The site on this CoA-binding domain-containing protein posed a mixed chemical problem. Built mostly from loops, it placed positively charged arginines and small polar groups beside hydrophobic side chains, so a binder had to cover greasy surface without leaving buried polar groups unpaired. Every structure and binding outcome described here was computed rather than measured.

Target sequence: MDAAVTEDEDIERIAHTVRTIAMVGLSPNEARPAWGVARYLQSQGYRVIPVNPGHAGKSILGEVVYADLTQIPTEAGVQMVDIFRRSEAVPQIVDEALASLPALKVIWTQLGVTSESAAQKARAQGLTVIQDRCPKIEFPRFL

The starting design, a helical minibinder of 91 residues: SEALRKALEEAKETLRELLKSFSEEELEELKKLLDKYDYEVALDKAEEFGKEYKEEFEELRKAIEELASENTAVDMQVDRIFVEALDEVMQ

A model of the two together, with the target as the first chain:
């Protein structure tokens, strides 16, 4: 099976089955791309929980901002973490996600963001990993 | 694209030049901020440290925001080039 076809099948399944997303690196600054991606996801019916230690306690797009993934109430049911941080930060974010999010099924890193060591760790725990992609680009292909 | 890579490198060089006037303590604080926060917090603090260069920092931020608004990958790389610029000045 071609790796590109398998990834498309994963992305299609994610788009149809994920409901609640934690977005790490979401800023209230509308000039930054994460804001536009979060707004797009909300327009499609996803819940987007912002995670950003620099804005913790504030509100972005109607949701309270958490300092890190460990602060999100488990009853929120986060199924996907969408990571808008430099690649070097990804391993710690994945560690937090695996330790604190019992409903987690997906790790997603944005365009220009990859960490193969973190991806291998997440896959070993049974998660689907999408790297170097944007759901605002990919989800419309399948919705 | 190559054009976006060149613009990002120009922003790094501008940042590196501005950072040359900072003390070792100021540079280390910026590096710690980039470990915990993203580049917005670090850039705010750098502007505070370098208030005599306020206009230059404002121009840099505007250039970065224009690039980031067109390309998510560029936005994700700003933390990296900030760390690189700091490391180069601190050597």
């Amino acid at each position: 099976m071609d790796a590109a076809v398998t990834e498309d099948e994963d992305i299609e399944r994610i788009a149809h089955t994920v409901r609640t997303i934690a977005m790490v690196g979401l800023s209230p600054n509308e000039a930054r791309p994460a804001w536009g991606v979060a707004r797009y996801l909300q327009s499609q019916g996803y819940r987007v929980i912002p995670v950003n230690p620099g804005h913790a306690g504030k509100s972005i797009l109607g949701e309270v901002v958490y300092a890190d993934l460990t602060q999100i109430p488990t009853e929120a049911g986060v199924q996907m973490v969408d990571i808008f941080r430099r690649s070097e930060a990804v391993p710690q974010i994945v560690d937090e996600a695996l330790a604190s999010l019992p409903a987690l099924k997906v790790i997603w890193t944005q365009l220009g963001v990859t960490s193969e060591s973190a991806a291998q760790k997440a896959r070993a725990q049974g998660l689907t990993v999408i790297q170097d992609r944007c759901p605002k680009i990919e989800f419309p292909r399948f919705l | 694209s190559e054009a976006l890579r060149k613009a990002l490198e120009e922003a790094k060089e501008t940042l590196r030049e501005l950072l040359k006037s900072f003390s070792e303590e100021e540079l280390e604080e910026l590096k710690k901020l980039l470990d915990k926060y993203d580049y917005e917090v670090a850039l705010d603090k750098a502007e505070e440290f370098g208030k005599e260069y306020k206009e230059e920092f404002e121009e840099l931020r505007k250039a970065i925001e224009e690039l980031a608004s067109e390309n998510t990958a560029v936005d994700m790389q700003v933390d990296r080039i900030f760390v690189e610029a700091l490391d180069e000045v601190m050597q």

Each variant was made from the best design so far, called the parent, and compared with it.

## Variant 1: E65->D

Binder E65, in helix 4, hydrogen-bonded to target N29. The prediction classed E65->D as affinity-enhancing, and it was carried forward. The aspartate kept that bond and settled against target A31, while binder E40 gained a hydrogen bond to target H55. The shorter acid may have let this loop sit more snugly.

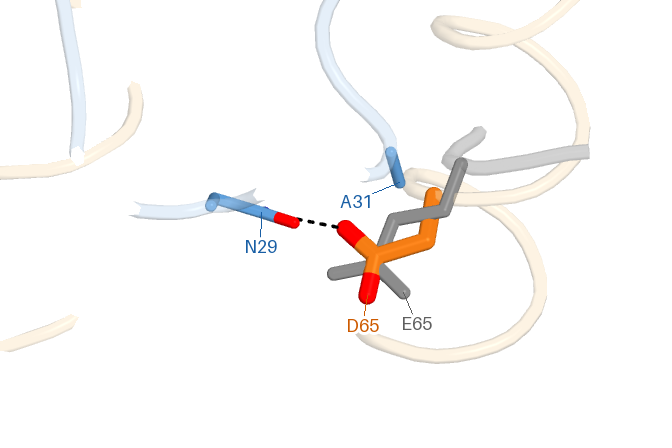
E65->D beside target N29 and A31, with the old side chain gray, the new one orange and target residues blue. Only one of the repeated predictions is pictured each time, with dashes for its possible hydrogen bonds; some don't hold up in repeat predictions, and the text doesn't count them.

## Variant 2: positions 34, 41, 68 and 71

This variant combined L34->A, V41->A, A68->E and N71->Q. Binder L34 made a backbone hydrogen bond to target R86. The others only grazed the target: V41 at G54, A68 at A31, R32 and P33, and N71 at P33. The result was predicted to be a far looser binder and was dropped. It could not be placed reliably on the target, so no contact or single mutation could be blamed.

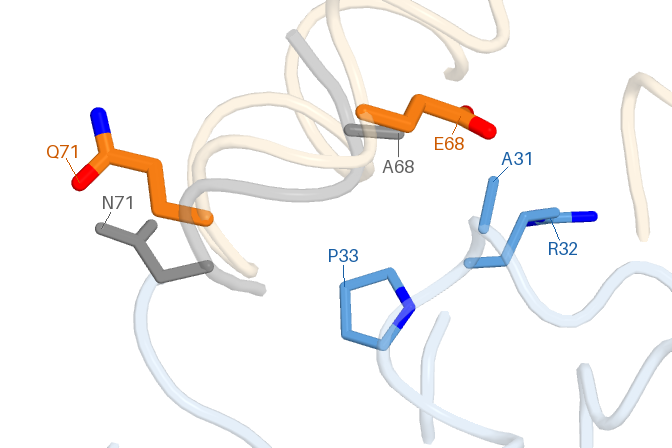
A68->E and N71->Q near target A31, R32 and P33.

## Variant 3: T72->F

Binder T72, at the start of helix 5, lay against target P33, F84, Q110 and L111. Introducing T72->F brought a decline in predicted binding, and the parent stood. The ring reached target V37 and C134 but left F84, and binder E40 and D79 lost their respective bonds to target H55 and R86. Its bulk probably shifted the rest of the interface.

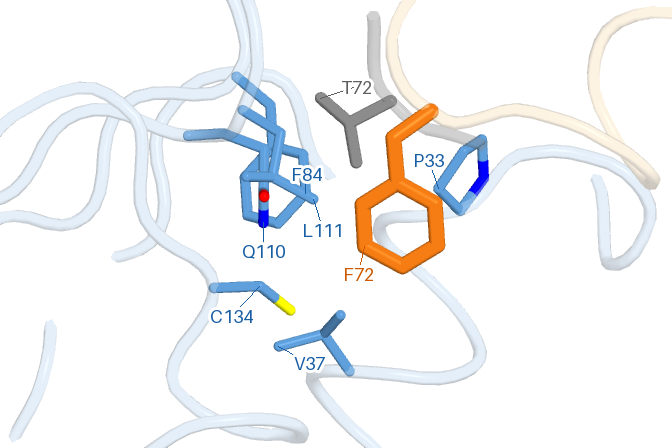
T72->F among target P33, V37, F84, Q110, L111 and C134.

## Variant 4: D75->E

Binder D75, in helix 5, formed a salt bridge with target R32 and rested on P33. Under D75->E, modelled affinity moved downward, so aspartate stayed. Glutamate kept both interactions and added packing against R32, leaving the loss unexplained by contacts. A longer, more flexible side chain may have cost more to hold in place.

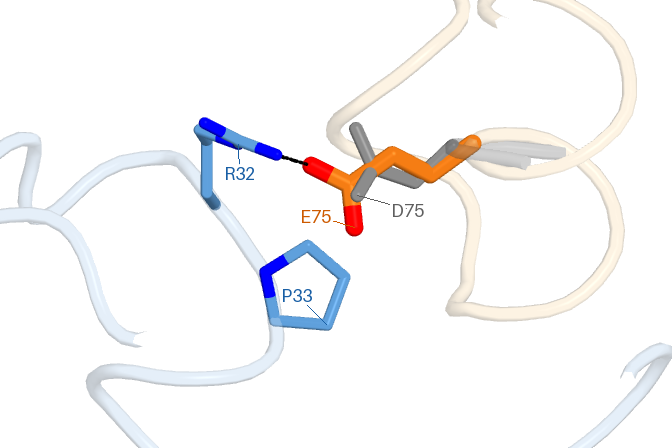
D75->E with target R32 and P33.

## Variant 5: Y37->A

Binder Y37, at the end of helix 2, leaned on target P53 and made a backbone hydrogen bond to R85. Y37->A was computed to enhance affinity and entered the parent. That backbone bond survived, and binder L34 and K36 added their own to R85. K36 also paired with target E96, although binder D35 and E40 lost links to target R86 and H55. Removing the ring plausibly let the helix backbone approach R85.

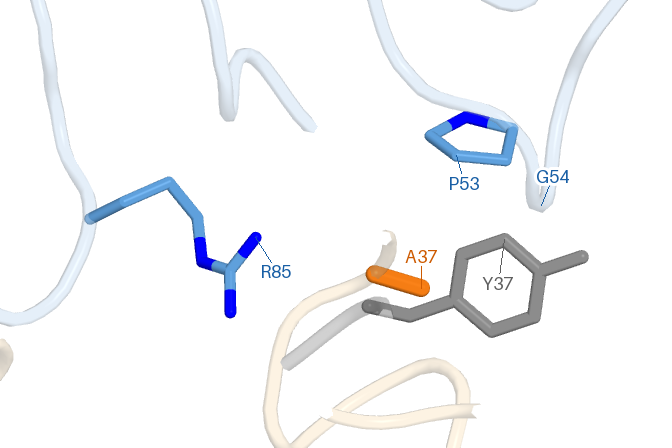
Y37->A near target P53, G54 and R85.

## Variant 6: A68->V

Binder A68, in helix 4, only brushed target A31, R32 and P33. With A68->V, the binder was predicted to be about as tight as the parent, which was retained. Valine did pack against R32, but the extra contact apparently added little.

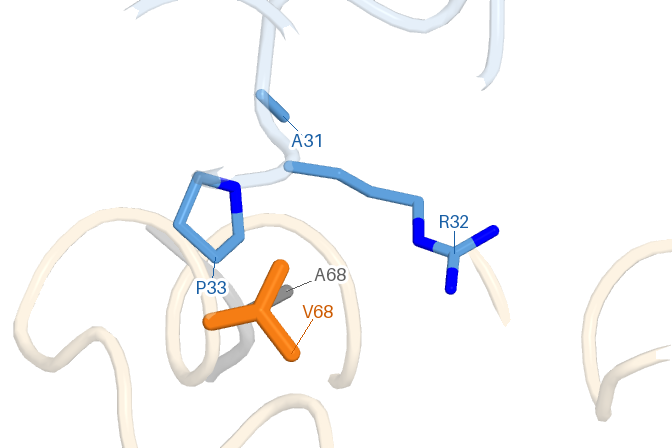
A68->V beside target A31, R32 and P33.

## Variant 7: positions 21, 34, 49 and 72

S21->G, L34->A, F49->L and T72->P came together. Binder S21 and F49 had no lasting target contact, L34 made backbone hydrogen bonds to target R85 and R86, and T72 touched target P33, F84, Q110 and L111. The set improved predicted binding, and all four mutations were kept.

G21 and L49 stayed off the interface, A34 bonded only to R85, and P72 kept its neighbours except F84. Binder D35 gained a backbone bond to R85 and a salt bridge with R86, and E40 packed against target N29. Binder K36 lost both its links, and D79 its bridge to R86. Proline often suits a helix's first turn and could have matched this largely hydrophobic patch, but its contribution was not isolated.

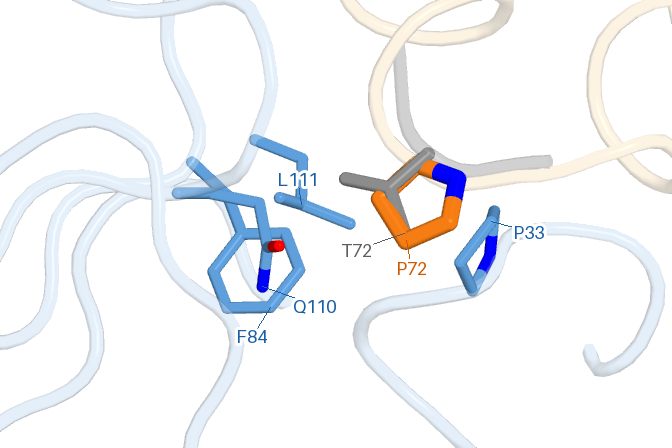
T72->P with target P33, F84, Q110 and L111.

## Variant 8: A37->Y

Binder A37 now touched target P53 and held its backbone bond to R85. Under the reversal A37->Y, predicted affinity fell, and alanine remained. Tyrosine added contact with target G54 while binder V41 lost it. The ring may have displaced its neighbour, in keeping with a preference for a small residue here.

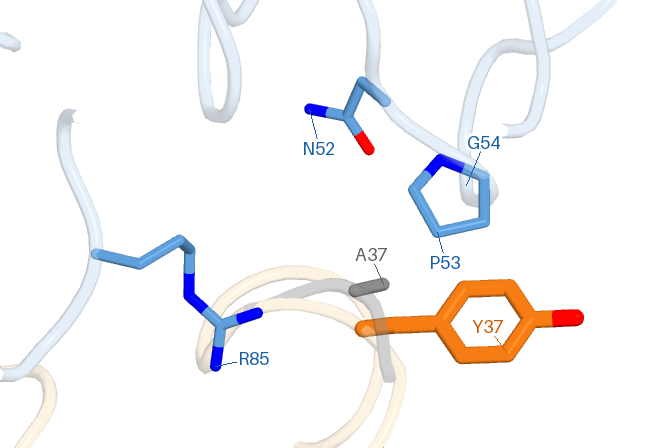
A37->Y near target N52, P53, G54 and R85.

## Variant 9: D79->G

Binder D79, in helix 5, formed a salt bridge with target R85, lay against R86 and hydrogen-bonded to the R86 backbone. The prediction classed D79->G as strongly affinity-reducing, and it was discarded. Glycine scarcely reached R86, and binder A34 and D35 lost their backbone bonds to R85. The carboxylate may have positioned that arginine for helix 2, and glycine could also have weakened helix 5.

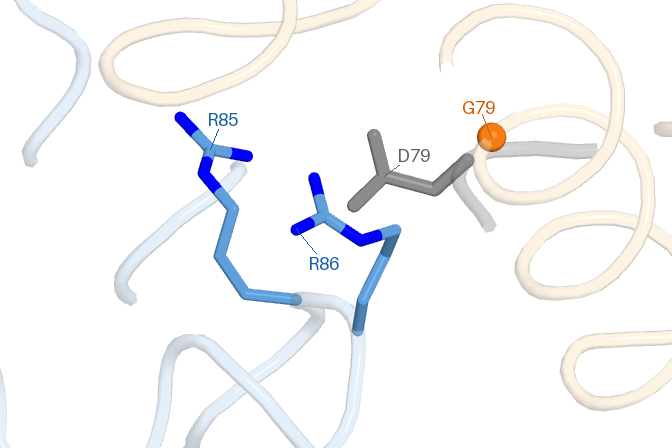
D79->G beside target R85 and R86.

## Variant 10: M76->L

Binder M76, in helix 5, nestled against target F84, R85 and V113. M76->L gave a binder expected to be looser than the parent, so methionine stayed. Leucine kept those partners and added target Q110, while binder P72 gained F84. The contacts did not explain the decline, though unbranched methionine may simply have fitted better.

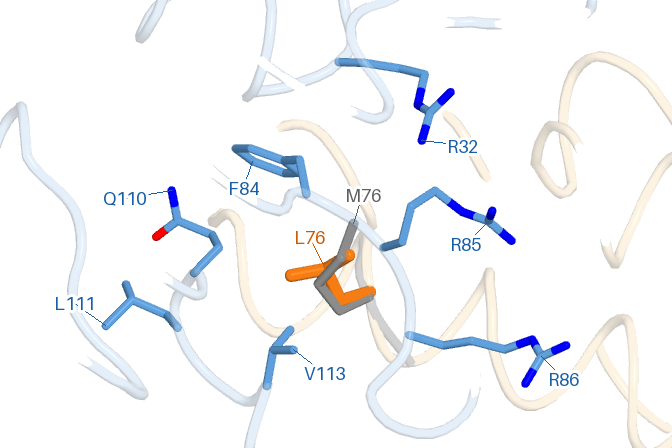
M76->L among target residues including F84, R85, Q110 and V113.

## Variant 11: positions 24, 34, 39 and 68

The mutations were E24->K, A34->L, Y39->E and A68->I. Binder E24 lay off the interface, A34 made a backbone bond to target R85, Y39 packed against and hydrogen-bonded to target R32, and A68 skimmed target A31 to P33. Introducing them brought a large decline in predicted binding, and none was kept.

E39 formed a salt bridge with R32, I68 contacted R32 and P33, and L34 added a backbone bond to R86. However, binder D35 lost its bonds to R85 and R86, and A37 left target P53. Gains around R32 may have come at helix 2's expense, though no one mutation could be singled out.

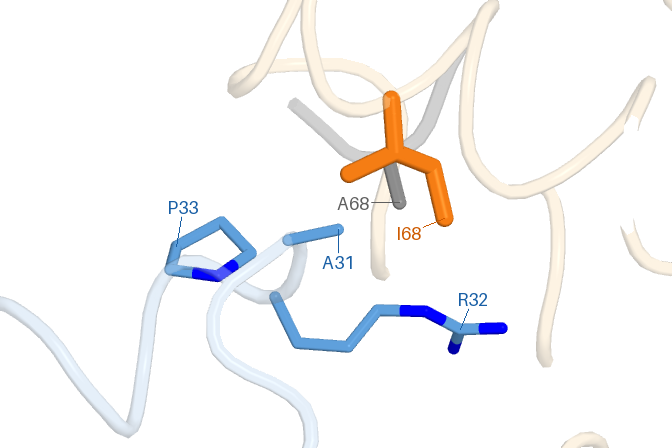
A68->I with target A31, R32 and P33.

## Variant 12: positions 37, 39, 65 and 76

This variant carried A37->Y, Y39->Q, D65->T and M76->V. On the target, the old residues had engaged P53 and R85 (from A37), R32 (from Y39), N29 and A31 (from D65), and F84, R85 and V113 (from M76). Computed affinity moved sharply downward, and the parent stood.

Q39 and T65 lost their hydrogen bonds, although Y37 added target G54 and V76 added G112. Binder A34 and D35 also released R85. Several losses probably accumulated, and only A37->Y had been tested alone.

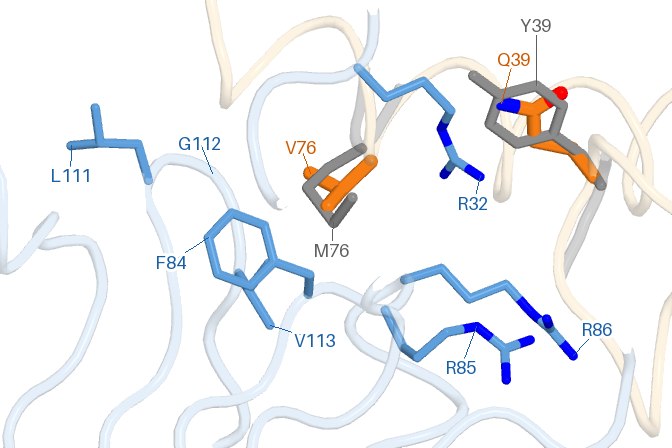
M76->V and Y39->Q with target residues including R32, F84, R85, G112 and V113.

## Variant 13: D79->I

D79->I replaced the binder acid that held target R85 and R86 with a hydrophobic side chain. It was predicted to be strongly affinity-reducing and was set aside. No dependable bound arrangement emerged. Since both glycine and isoleucine fared badly, the position likely needed the carboxylate's charge and hydrogen bonding.

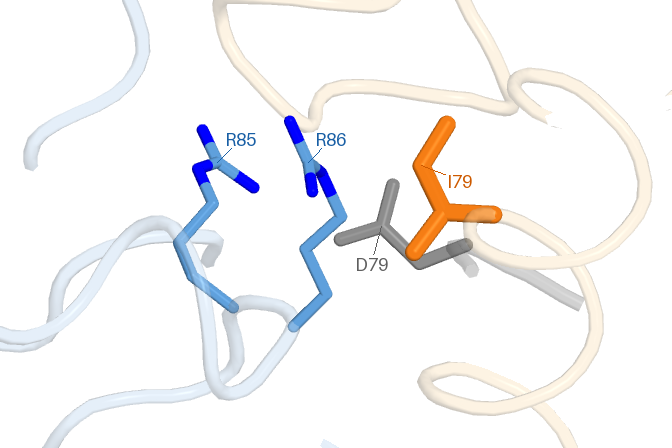
D79->I near target R85 and R86.

## Variant 14: positions 39, 76, 77 and 80

Y39->R, M76->A, Q77->E and R80->E were combined. Binder Y39 had engaged target R32, and M76 had covered target F84, R85 and V113. Binder Q77 had no steady partner, and R80 grazed target R86 and E88. The variant was modelled as a far looser binder and was dropped.

R39 put positive charge beside R32, A76 gave up most of the packing, and E80 bridged to R86 but approached the acidic E88. Binder A34 and D35 again lost R85. Repulsion and lost packing could both have contributed.

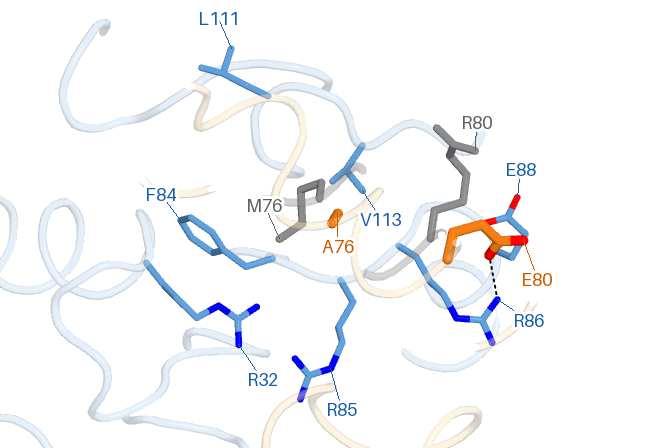
M76->A and R80->E with target residues including F84, R85, R86, E88 and V113.

## Variant 15: positions 38, 71, 73 and 75

Here the mutations were D38->S, N71->L, A73->S and D75->V. Binder D38 and D75 both formed salt bridges with target R32, N71 brushed target P33, and A73 rested on target L111. Introducing them caused a steep decline in predicted binding, so the parent remained. The complex was too uncertain to read contacts from. Removing two acidic partners of R32 was a plausible cause, inseparable from the other changes.

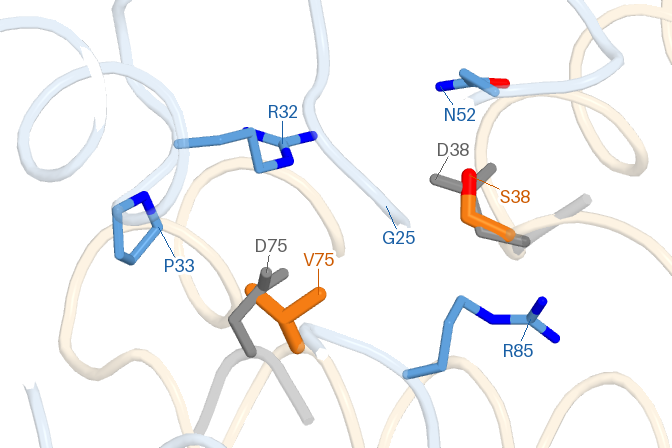
D38->S and D75->V near target G25, R32, P33, N52 and R85.

## Variant 16: V74->A

Binder V74, in helix 5, made no consistent contact with the target. Under V74->A, predicted affinity hardly moved, and valine was retained. Alanine likewise stayed off the interface. Binder D65 lost its contacts with target N29 and A31, suggesting that these were dispensable in this parent.

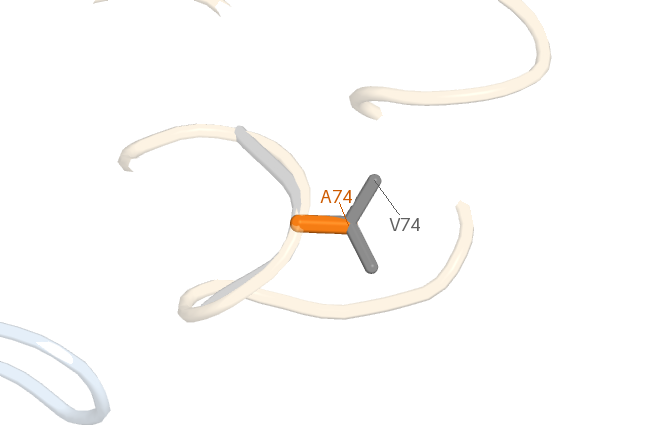
V74->A, with no target residue close enough to be drawn.

## Variant 17: A37->S

Binder A37 lay against target P53 and made a backbone bond to R85. The prediction classed A37->S as affinity-neutral, and it was not adopted. Serine kept the R85 bond and traded P53 packing for a hydrogen bond to the target G54 backbone. Binder V41 gained target H55, while D65 lost its bond to N29. Small size seemed to matter more than polarity here.

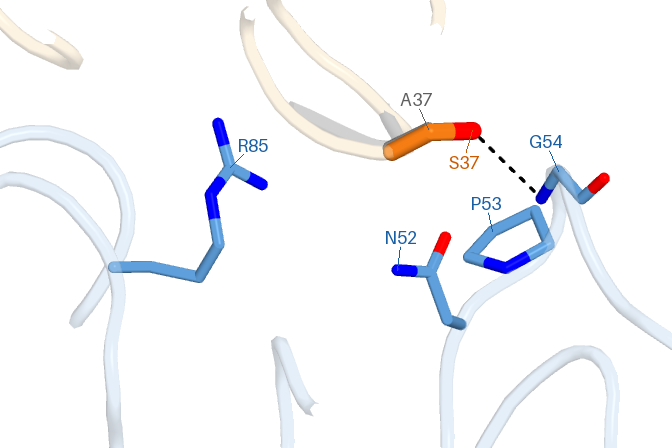
A37->S beside target N52, P53, G54 and R85.

## The final design and what the target favored

The best design was variant 7, carrying S21->G, L34->A, Y37->A, F49->L, E65->D and T72->P. It was predicted to bind far better than the start, with a confidently modelled interface.

Final sequence: SEALRKALEEAKETLRELLKGFSEEELEELKKLADKADYEVALDKAEELGKEYKEEFEELRKAIDELASENPAVDMQVDRIFVEALDEVMQ

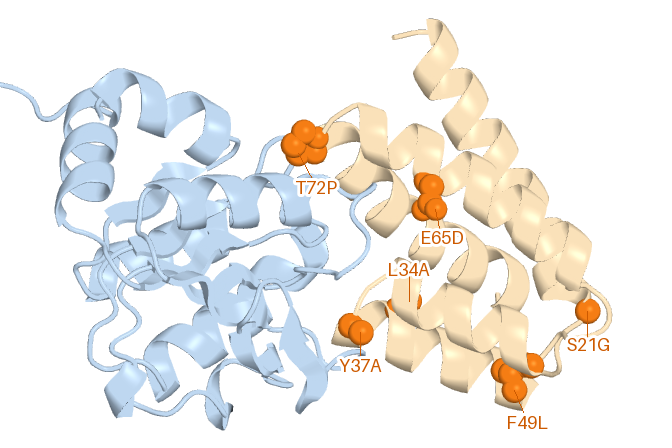
The final complex, with the target pale blue, the binder pale orange and side chains that differ from the start as orange spheres.

The predictions favored acids facing the target's arginines: binder D38, E40 and D75 around R32, D79 at R85, and D35 at R86. The evidence was clearest for D79, and at position 75 aspartate was preferred to glutamate. Binder Y39 also held R32, while E40 and D65 hydrogen-bonded to target N29, although Y39 was never changed alone and E40 was never changed.

Over the target's hydrophobic surface, the predictions favored methionine at binder position 76, against F84 and V113, and a compact residue at 72, against P33 and L111. Position 37 did best with a small side chain, alanine or serine, with the end of helix 2 bonding to target R85 through its backbone. They argued against aromatic bulk at 37 or 72, against removing the acid at 79 and, less directly, against placing like charges near target R32 or E88. Extra contacts alone were no assurance of better predicted binding.